# Tuning a minibinder against a mycobacterial peptidase M50

The target is a protein from Mycobacteriaceae annotated as peptidase M50, and the sequence here may be just one domain of it. The site spans strands, loops and helices, mixing hydrophobic and charged side chains.

Target sequence: MPRPLRGLPTVGIDDVDAHHRVIVTGSAGDLAAVLTRLLKADRLDVEVAHARTSWSARRALRGTARRVPLIRDETGTVLVSAAEWHGKEAAPLEGEAIVDDTVLFDGQAHGVRIEPLDAVPGLRASVLSRRGRPLGWVSGRAAQLGTPGAVVVRDGATMARPVRRSTFYRHTQGWLRVG

Starting binder, 74 residues: RDRRDRRDRDGILVVFDADRGRLDEAEIERYERVFDQFWDQLWLLREIARRNGDREEFDRLFDELFQEIDAAMR

Predicted starting complex, target first:
Amino acid sequence: MPRPLRGLPTVGIDDVDAHHRVIVTGSAGDLAAVLTRLLKADRLDVEVAHARTSWSARRALRGTARRVPLIRDETGTVLVSAAEWHGKEAAPLEGEAIVDDTVLFDGQAHGVRIEPLDAVPGLRASVLSRRGRPLGWVSGRAAQLGTPGAVVVRDGATMARPVRRSTFYRHTQGWLRVG
Amino acid sequence: RDRRDRRDRDGILVVFDADRGRLDEAEIERYERVFDQFWDQLWLLREIARRNGDREEFDRLFDELFQEIDAAMR
């Protein structure tokens, strides 16, 4: 618990939509979970901060919010840090991936990385080298993959099942970020 | 003073420790089904935009399609 936050009320995930401002002290995954709950509740008017240090906690307490793009996938889950598409069991990623109207790859790639931006168009995505380096960023509203099978990593968590389709996109309403 | 009108909106600051923020399986399946209804339209719109080369028209139609997706998910 960062020192500036000591003595403040604490709540669980089920209560975040009852407050004007919520400060998340956990992981990026915890931030994504809070935003996912607010998205489902149609409460993107709640201000949200991610505060893991005393410095960021002071900004969370004193700062004003601004509306930034909310990136989500087709499952309704918010993405806050990064996502990746990979082939199954170290195989190449096969299929076609696009950002808006720009093809990232068609055929095979070593992977794709997708990152939220803090402004419109909302996200950027890149094909990855064999060593995992971004080879070139394309910005857009939506990154889409059609594939015979891919592994999805979302904010550091590998999804339980491979997918044949995956989309990360800017939702119609952004979220209110403090800090 | 009118405290009733502003009590829930005043800067209540909360520290969150969530193990479970994930949507349940039924919610996930519903959202996936809705999005699948628009999958072909999203790909087709890309093809049309490539042929026409009108970036502003593509952006407008793309945004409209995501408005439709949002409405369908409610």

The binder lays a short strand and two helices against this surface. All structures here are computer models, and the effects on binding are predictions from evaluating them, not measurements. Each design is compared with the parent sequence, meaning the best binder so far.

## F16I/R46F

This pair brings a large predicted loss. The binder's loop residue Phe16 sits among target Gly12, Ile13, Val16, Val24 and Val34, whereas Ile16 only grazes Ile13. In the first helix, Phe46 keeps the arginine's contact with target Ile98 and adds Asp100, Ala142 and Gln144. The emptied hydrophobic patch is a plausible cause, but either mutation could be responsible.

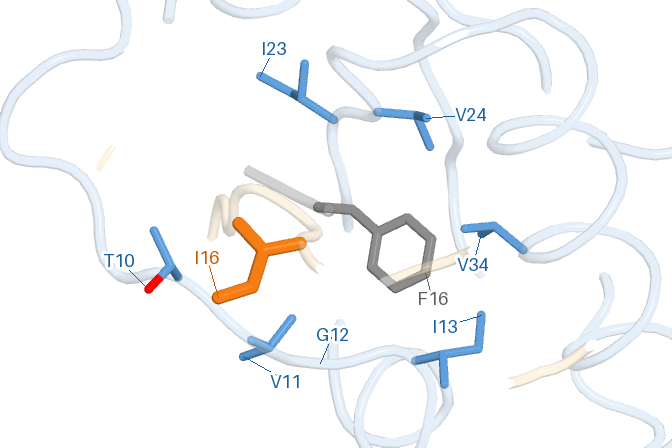
F16I, with the old side chain in gray, the new one in orange, and target residues including Ile13, Val24 and Val34 in blue. Here and below, any dashes link polar atoms that lie close in one sampled model; some don't hold up in repeat predictions, and the text doesn't count them.

## R46Y

R46Y is predicted to boost binding. Binder Arg46 rests only against target Ile98. Tyrosine keeps that contact, reaches Asp101 and Val103, and hydrogen-bonds to Glu96. A ring with a polar tip seems well suited to hydrophobic residues bordered by acids. New salt bridges also join binder Asp40 to target Arg165 and binder Arg50 to target Glu96. This design becomes the parent sequence.

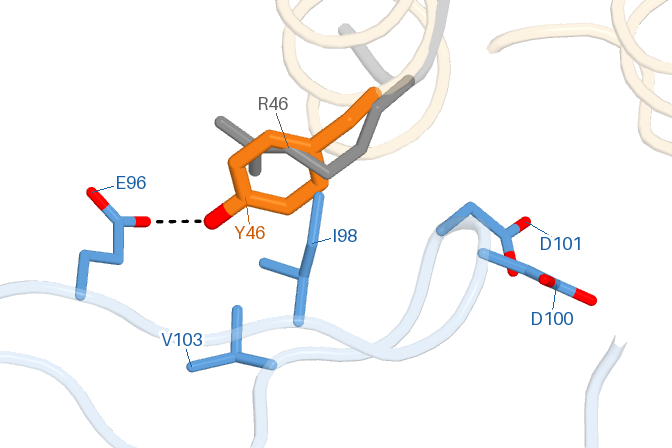
R46Y beside target Glu96, Ile98, Asp101 and Val103.

## V14A

The result is a large predicted loss. In the binder's strand, Val14 makes only light contact with target Val11, Ile23 and Thr25. Ala14 forms a backbone hydrogen bond with target Ile23, but the binder shifts and its Glu27 loses a salt bridge to target Lys40. Valine favors strand conformations more than alanine does, so it may help hold this segment in position.

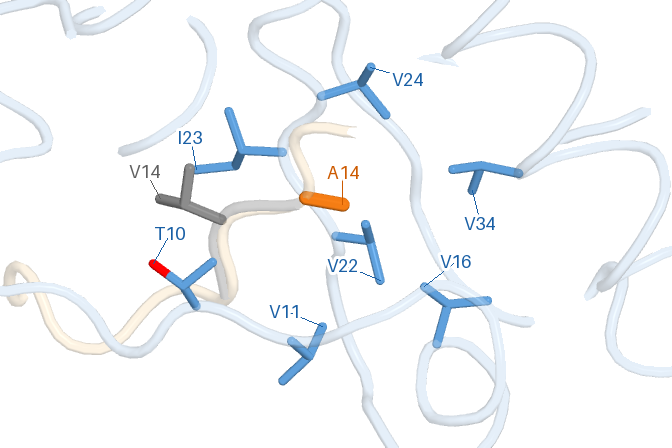
V14A near target Val11, Val22 and Ile23.

## D70H

Histidine here is predicted to diminish binding sharply. Asp70, in the binder's second helix, touches and hydrogen-bonds to target Thr172. The variant cannot be placed reliably on the target, so its contacts are unknown. A bulkier, mostly neutral ring may be a poor substitute for the small carboxylate.

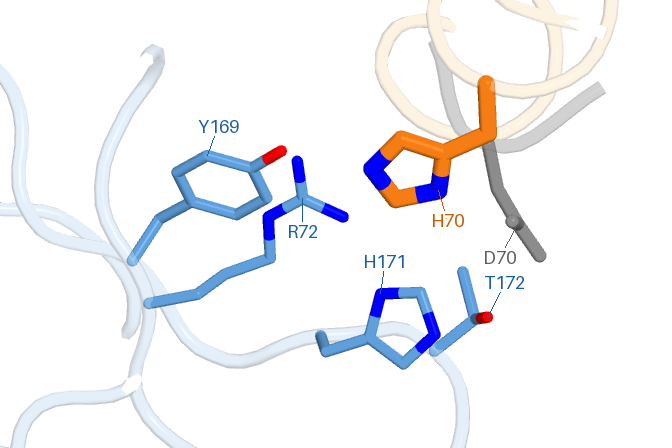
D70H laid onto the earlier design's pose, near target Arg72, His171 and Thr172.

## D40I

D40I gives a large predicted loss. Asp40, in the binder's first helix, forms a salt bridge with target Arg165, while isoleucine finds no lasting partner. Removing that charge pair is the likely cost.

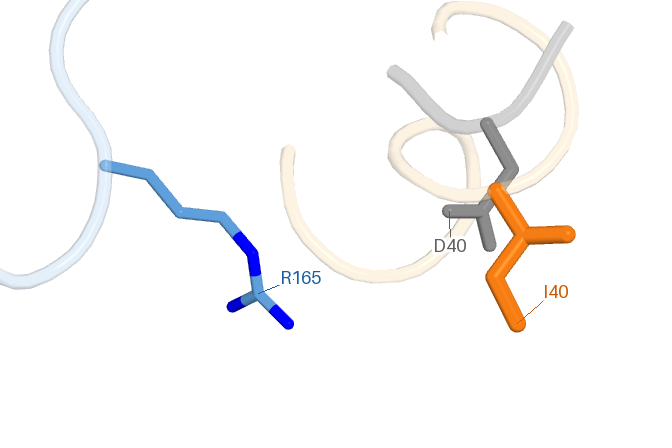
D40I beside target Arg165.

## M73Q

Predicted binding drops steeply with M73Q. Met73, at the end of the binder's second helix, only brushes target Arg72, Glu74 and Tyr169. Glutamine hydrogen-bonds to Arg72 and the backbone of Glu74, so the contacts do not readily explain the loss. One possibility is that these bonds merely replace equally good ones to water.

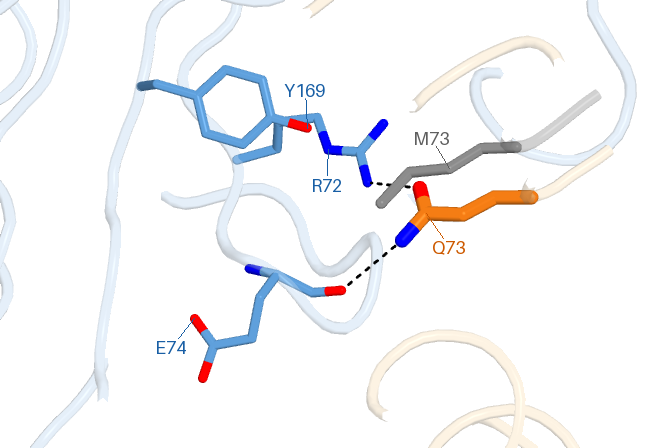
M73Q among target Arg72, Glu74 and Tyr169.

## R9E

This charge reversal leaves predicted binding about the same. Neither arginine nor glutamate at this position in the binder's N-terminal loop holds a contact with the target. The parent sequence stays.

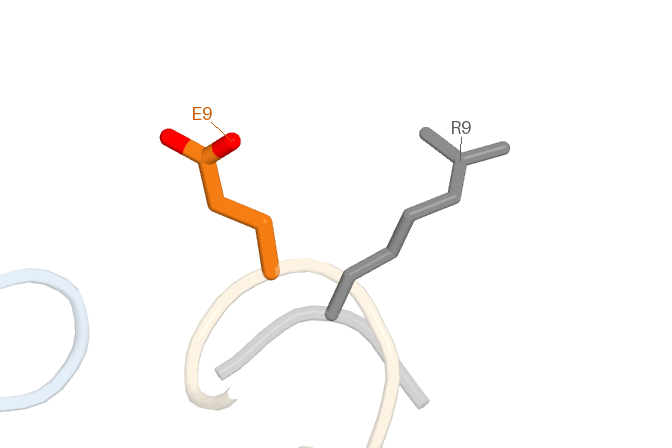
R9E, with no target residue close enough to show.

## R6A/W39F

Together these yield a predicted gain. Binder position 6, in the N-terminal loop, stays clear of the target either way. In the first helix, Trp39 lies against target Gly146 and Arg165, while Phe39 contacts Gln144, Leu145 and Arg165. Binder Ile69 also picks up target Tyr169. The smaller ring may seat better, although neither mutation is tested alone. Both pass into the new parent sequence.

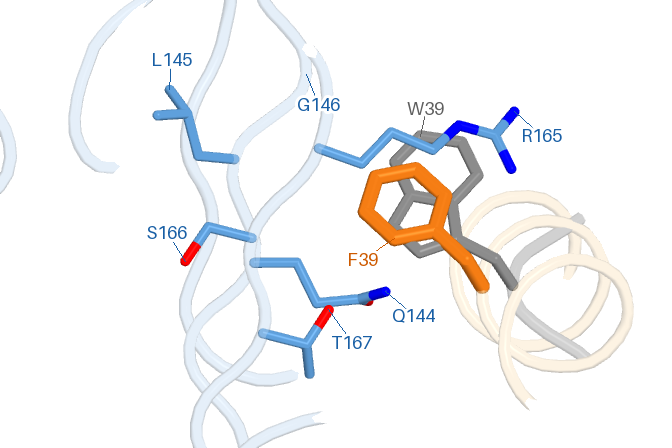
W39F beside target Gln144, Leu145, Gly146 and Arg165.

## D2A

D2A is essentially neutral for predicted binding. The residue lies near the binder's N-terminus and has no stable target contact before or after. The mutation is not kept.

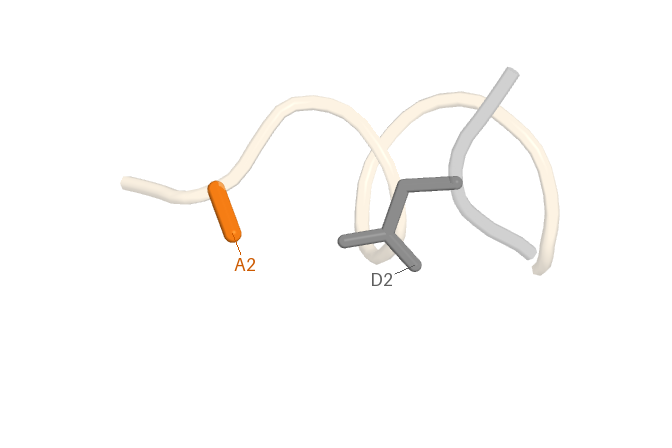
D2A, with the old binder laid onto the new pose and no target residue near enough to draw.

## Y46F

Removing the hydroxyl causes a large predicted loss. Binder Phe46 still touches target Ile98 but gives up the Glu96 hydrogen bond and the contacts with Asp101 and Val103, lying instead against Asp100, Ala142 and Gln144. It has the same neighbors as in F16I/R46F, so it may have contributed to that loss too. The hydroxyl appears to anchor the ring, and aromatic bulk alone does not replace it.

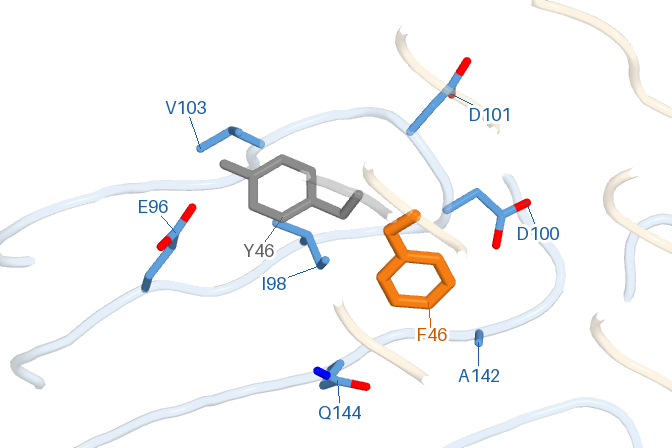
Y46F among target Glu96, Ile98, Asp100, Val103 and Gln144.

## R7I

Predicted binding hardly moves with R7I. This is another position in the binder's N-terminal loop where neither side chain engages the target, and the parent sequence is retained.

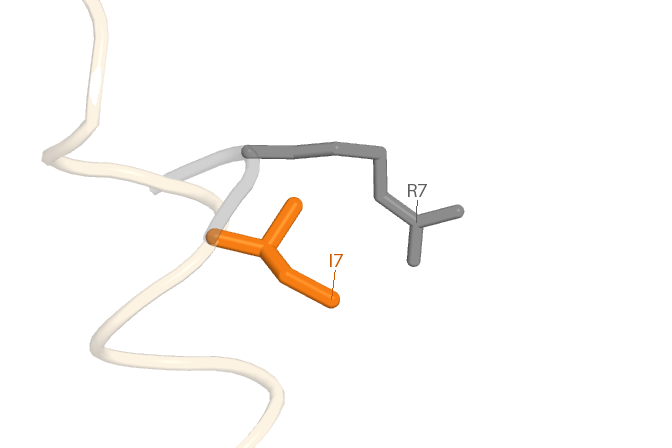
R7I, with no target residue within drawing range.

## L42M

L42M brings no appreciable predicted gain or loss. Leucine and methionine in the binder's first helix both rest against target Gln144, suggesting that either similarly sized nonpolar side chain will do. Leucine stays.

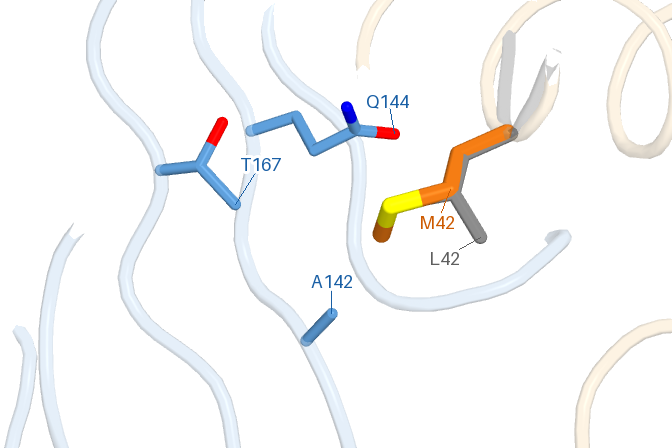
L42M near target Ala142, Gln144 and Thr167.

## A18I

A18I is predicted to diminish binding greatly. Ala18, in the loop after the binder's strand, touches target Asp30. Isoleucine keeps that contact and adds Ile13, but binder Leu23 loses target Thr36. A branched side chain may crowd the loop or shield the aspartate from water, though the contacts do not settle this.

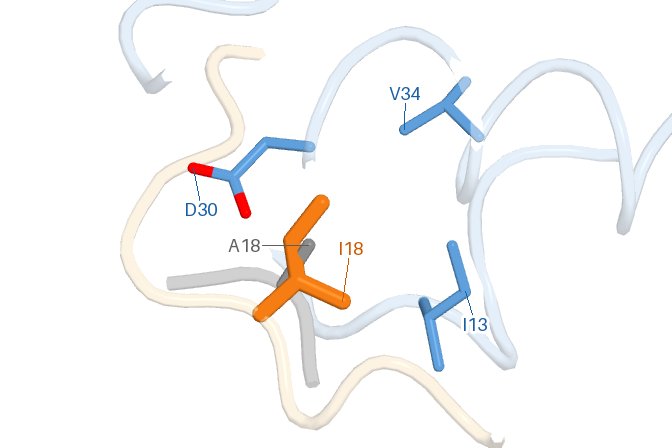
A18I near target Ile13, Asp30 and Val34.

## F35H

This ring swap produces a large predicted loss. Phe35, in the binder's first helix, lies against target Glu74, Thr167 and Tyr169. Histidine keeps the first two and hydrogen-bonds to Thr167, but loses Tyr169. The new bond apparently cannot make up for the larger, less polar ring and its aromatic partner.

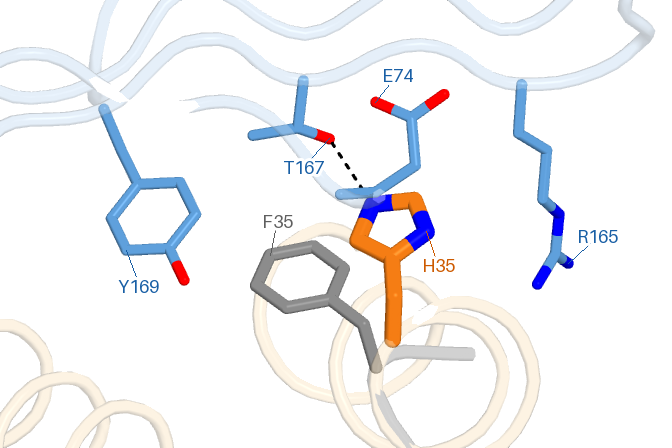
F35H among target Glu74, Thr167 and Tyr169.

## R9E/D70H

The combination is a large predicted loss. In the current parent sequence, binder Arg9 skims target Pro4, Leu8 and Leu61, and binder Asp70 hydrogen-bonds to target Thr172. The variant has no trustworthy bound model. On the earlier parent sequence, D70H alone behaved this way while R9E was neutral, making histidine the likelier cause.

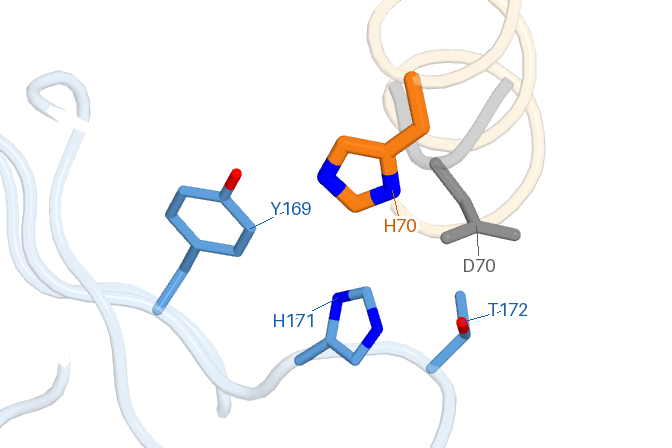
D70H laid onto the earlier design's pose, near target Tyr169, His171 and Thr172.

## L13M

Methionine is predicted to boost binding. At this position in the binder's strand, both residues contact target Pro9, Val11 and His19 and form backbone hydrogen bonds with Arg21 and Ile23. The differences lie nearby: binder Phe16 gains contact with target Val11 and Gly12, plus a backbone hydrogen bond to Val11. The flexible methionine may let the segment settle better, though its own contacts do not explain the gain. The mutation is kept.

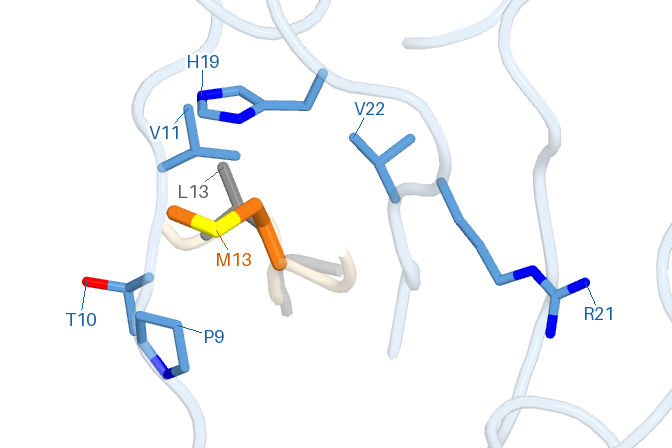
L13M near target Pro9, Val11, His19 and Arg21.

## The best design

The best binder carries R6A/L13M/W39F/R46Y, with a confidently modelled interface and a large predicted gain over the start.

Final sequence: RDRRDARDRDGIMVVFDADRGRLDEAEIERYERVFDQFFDQLWLLYEIARRNGDREEFDRLFDELFQEIDAAMR

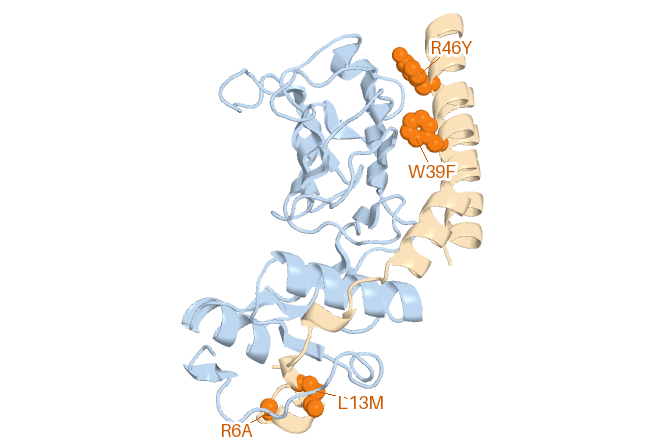
The final complex, with the target in pale blue, the binder in pale orange, and side chains that differ from the start as orange spheres.

## What this target wants

The predictions favor a hydrophobic binder strand whose backbone pairs with target Pro9, Val11, Arg21 and Ile23. Met13 and Val14 suit it, with a small Ala18 in the following loop. Phe16 is worth keeping, although its replacement was never tested alone.

In the first helix, they favor Phe35 against target Tyr169 and Tyr46 against target Ile98, with its hydroxyl reaching Glu96. Phe39 fits beside target Leu145, with the caveat that it arrived with R6A, and position 42 accepts leucine or methionine. Binder Asp40 and Asp70 supply carboxylates for target Arg165 and Thr172. Untested salt bridges also link binder Glu27, Arg55 and Asp63 to target Lys40, Asp101 and Arg141, respectively.

The models argue against shrinking binder Val14, enlarging Ala18, stripping the Tyr46 hydroxyl, or giving up those carboxylates. They also disfavor trading Phe35 or Met73 for polar residues, even when hydrogen bonds result. Single changes at binder positions 2, 7 and 9 make little predicted difference.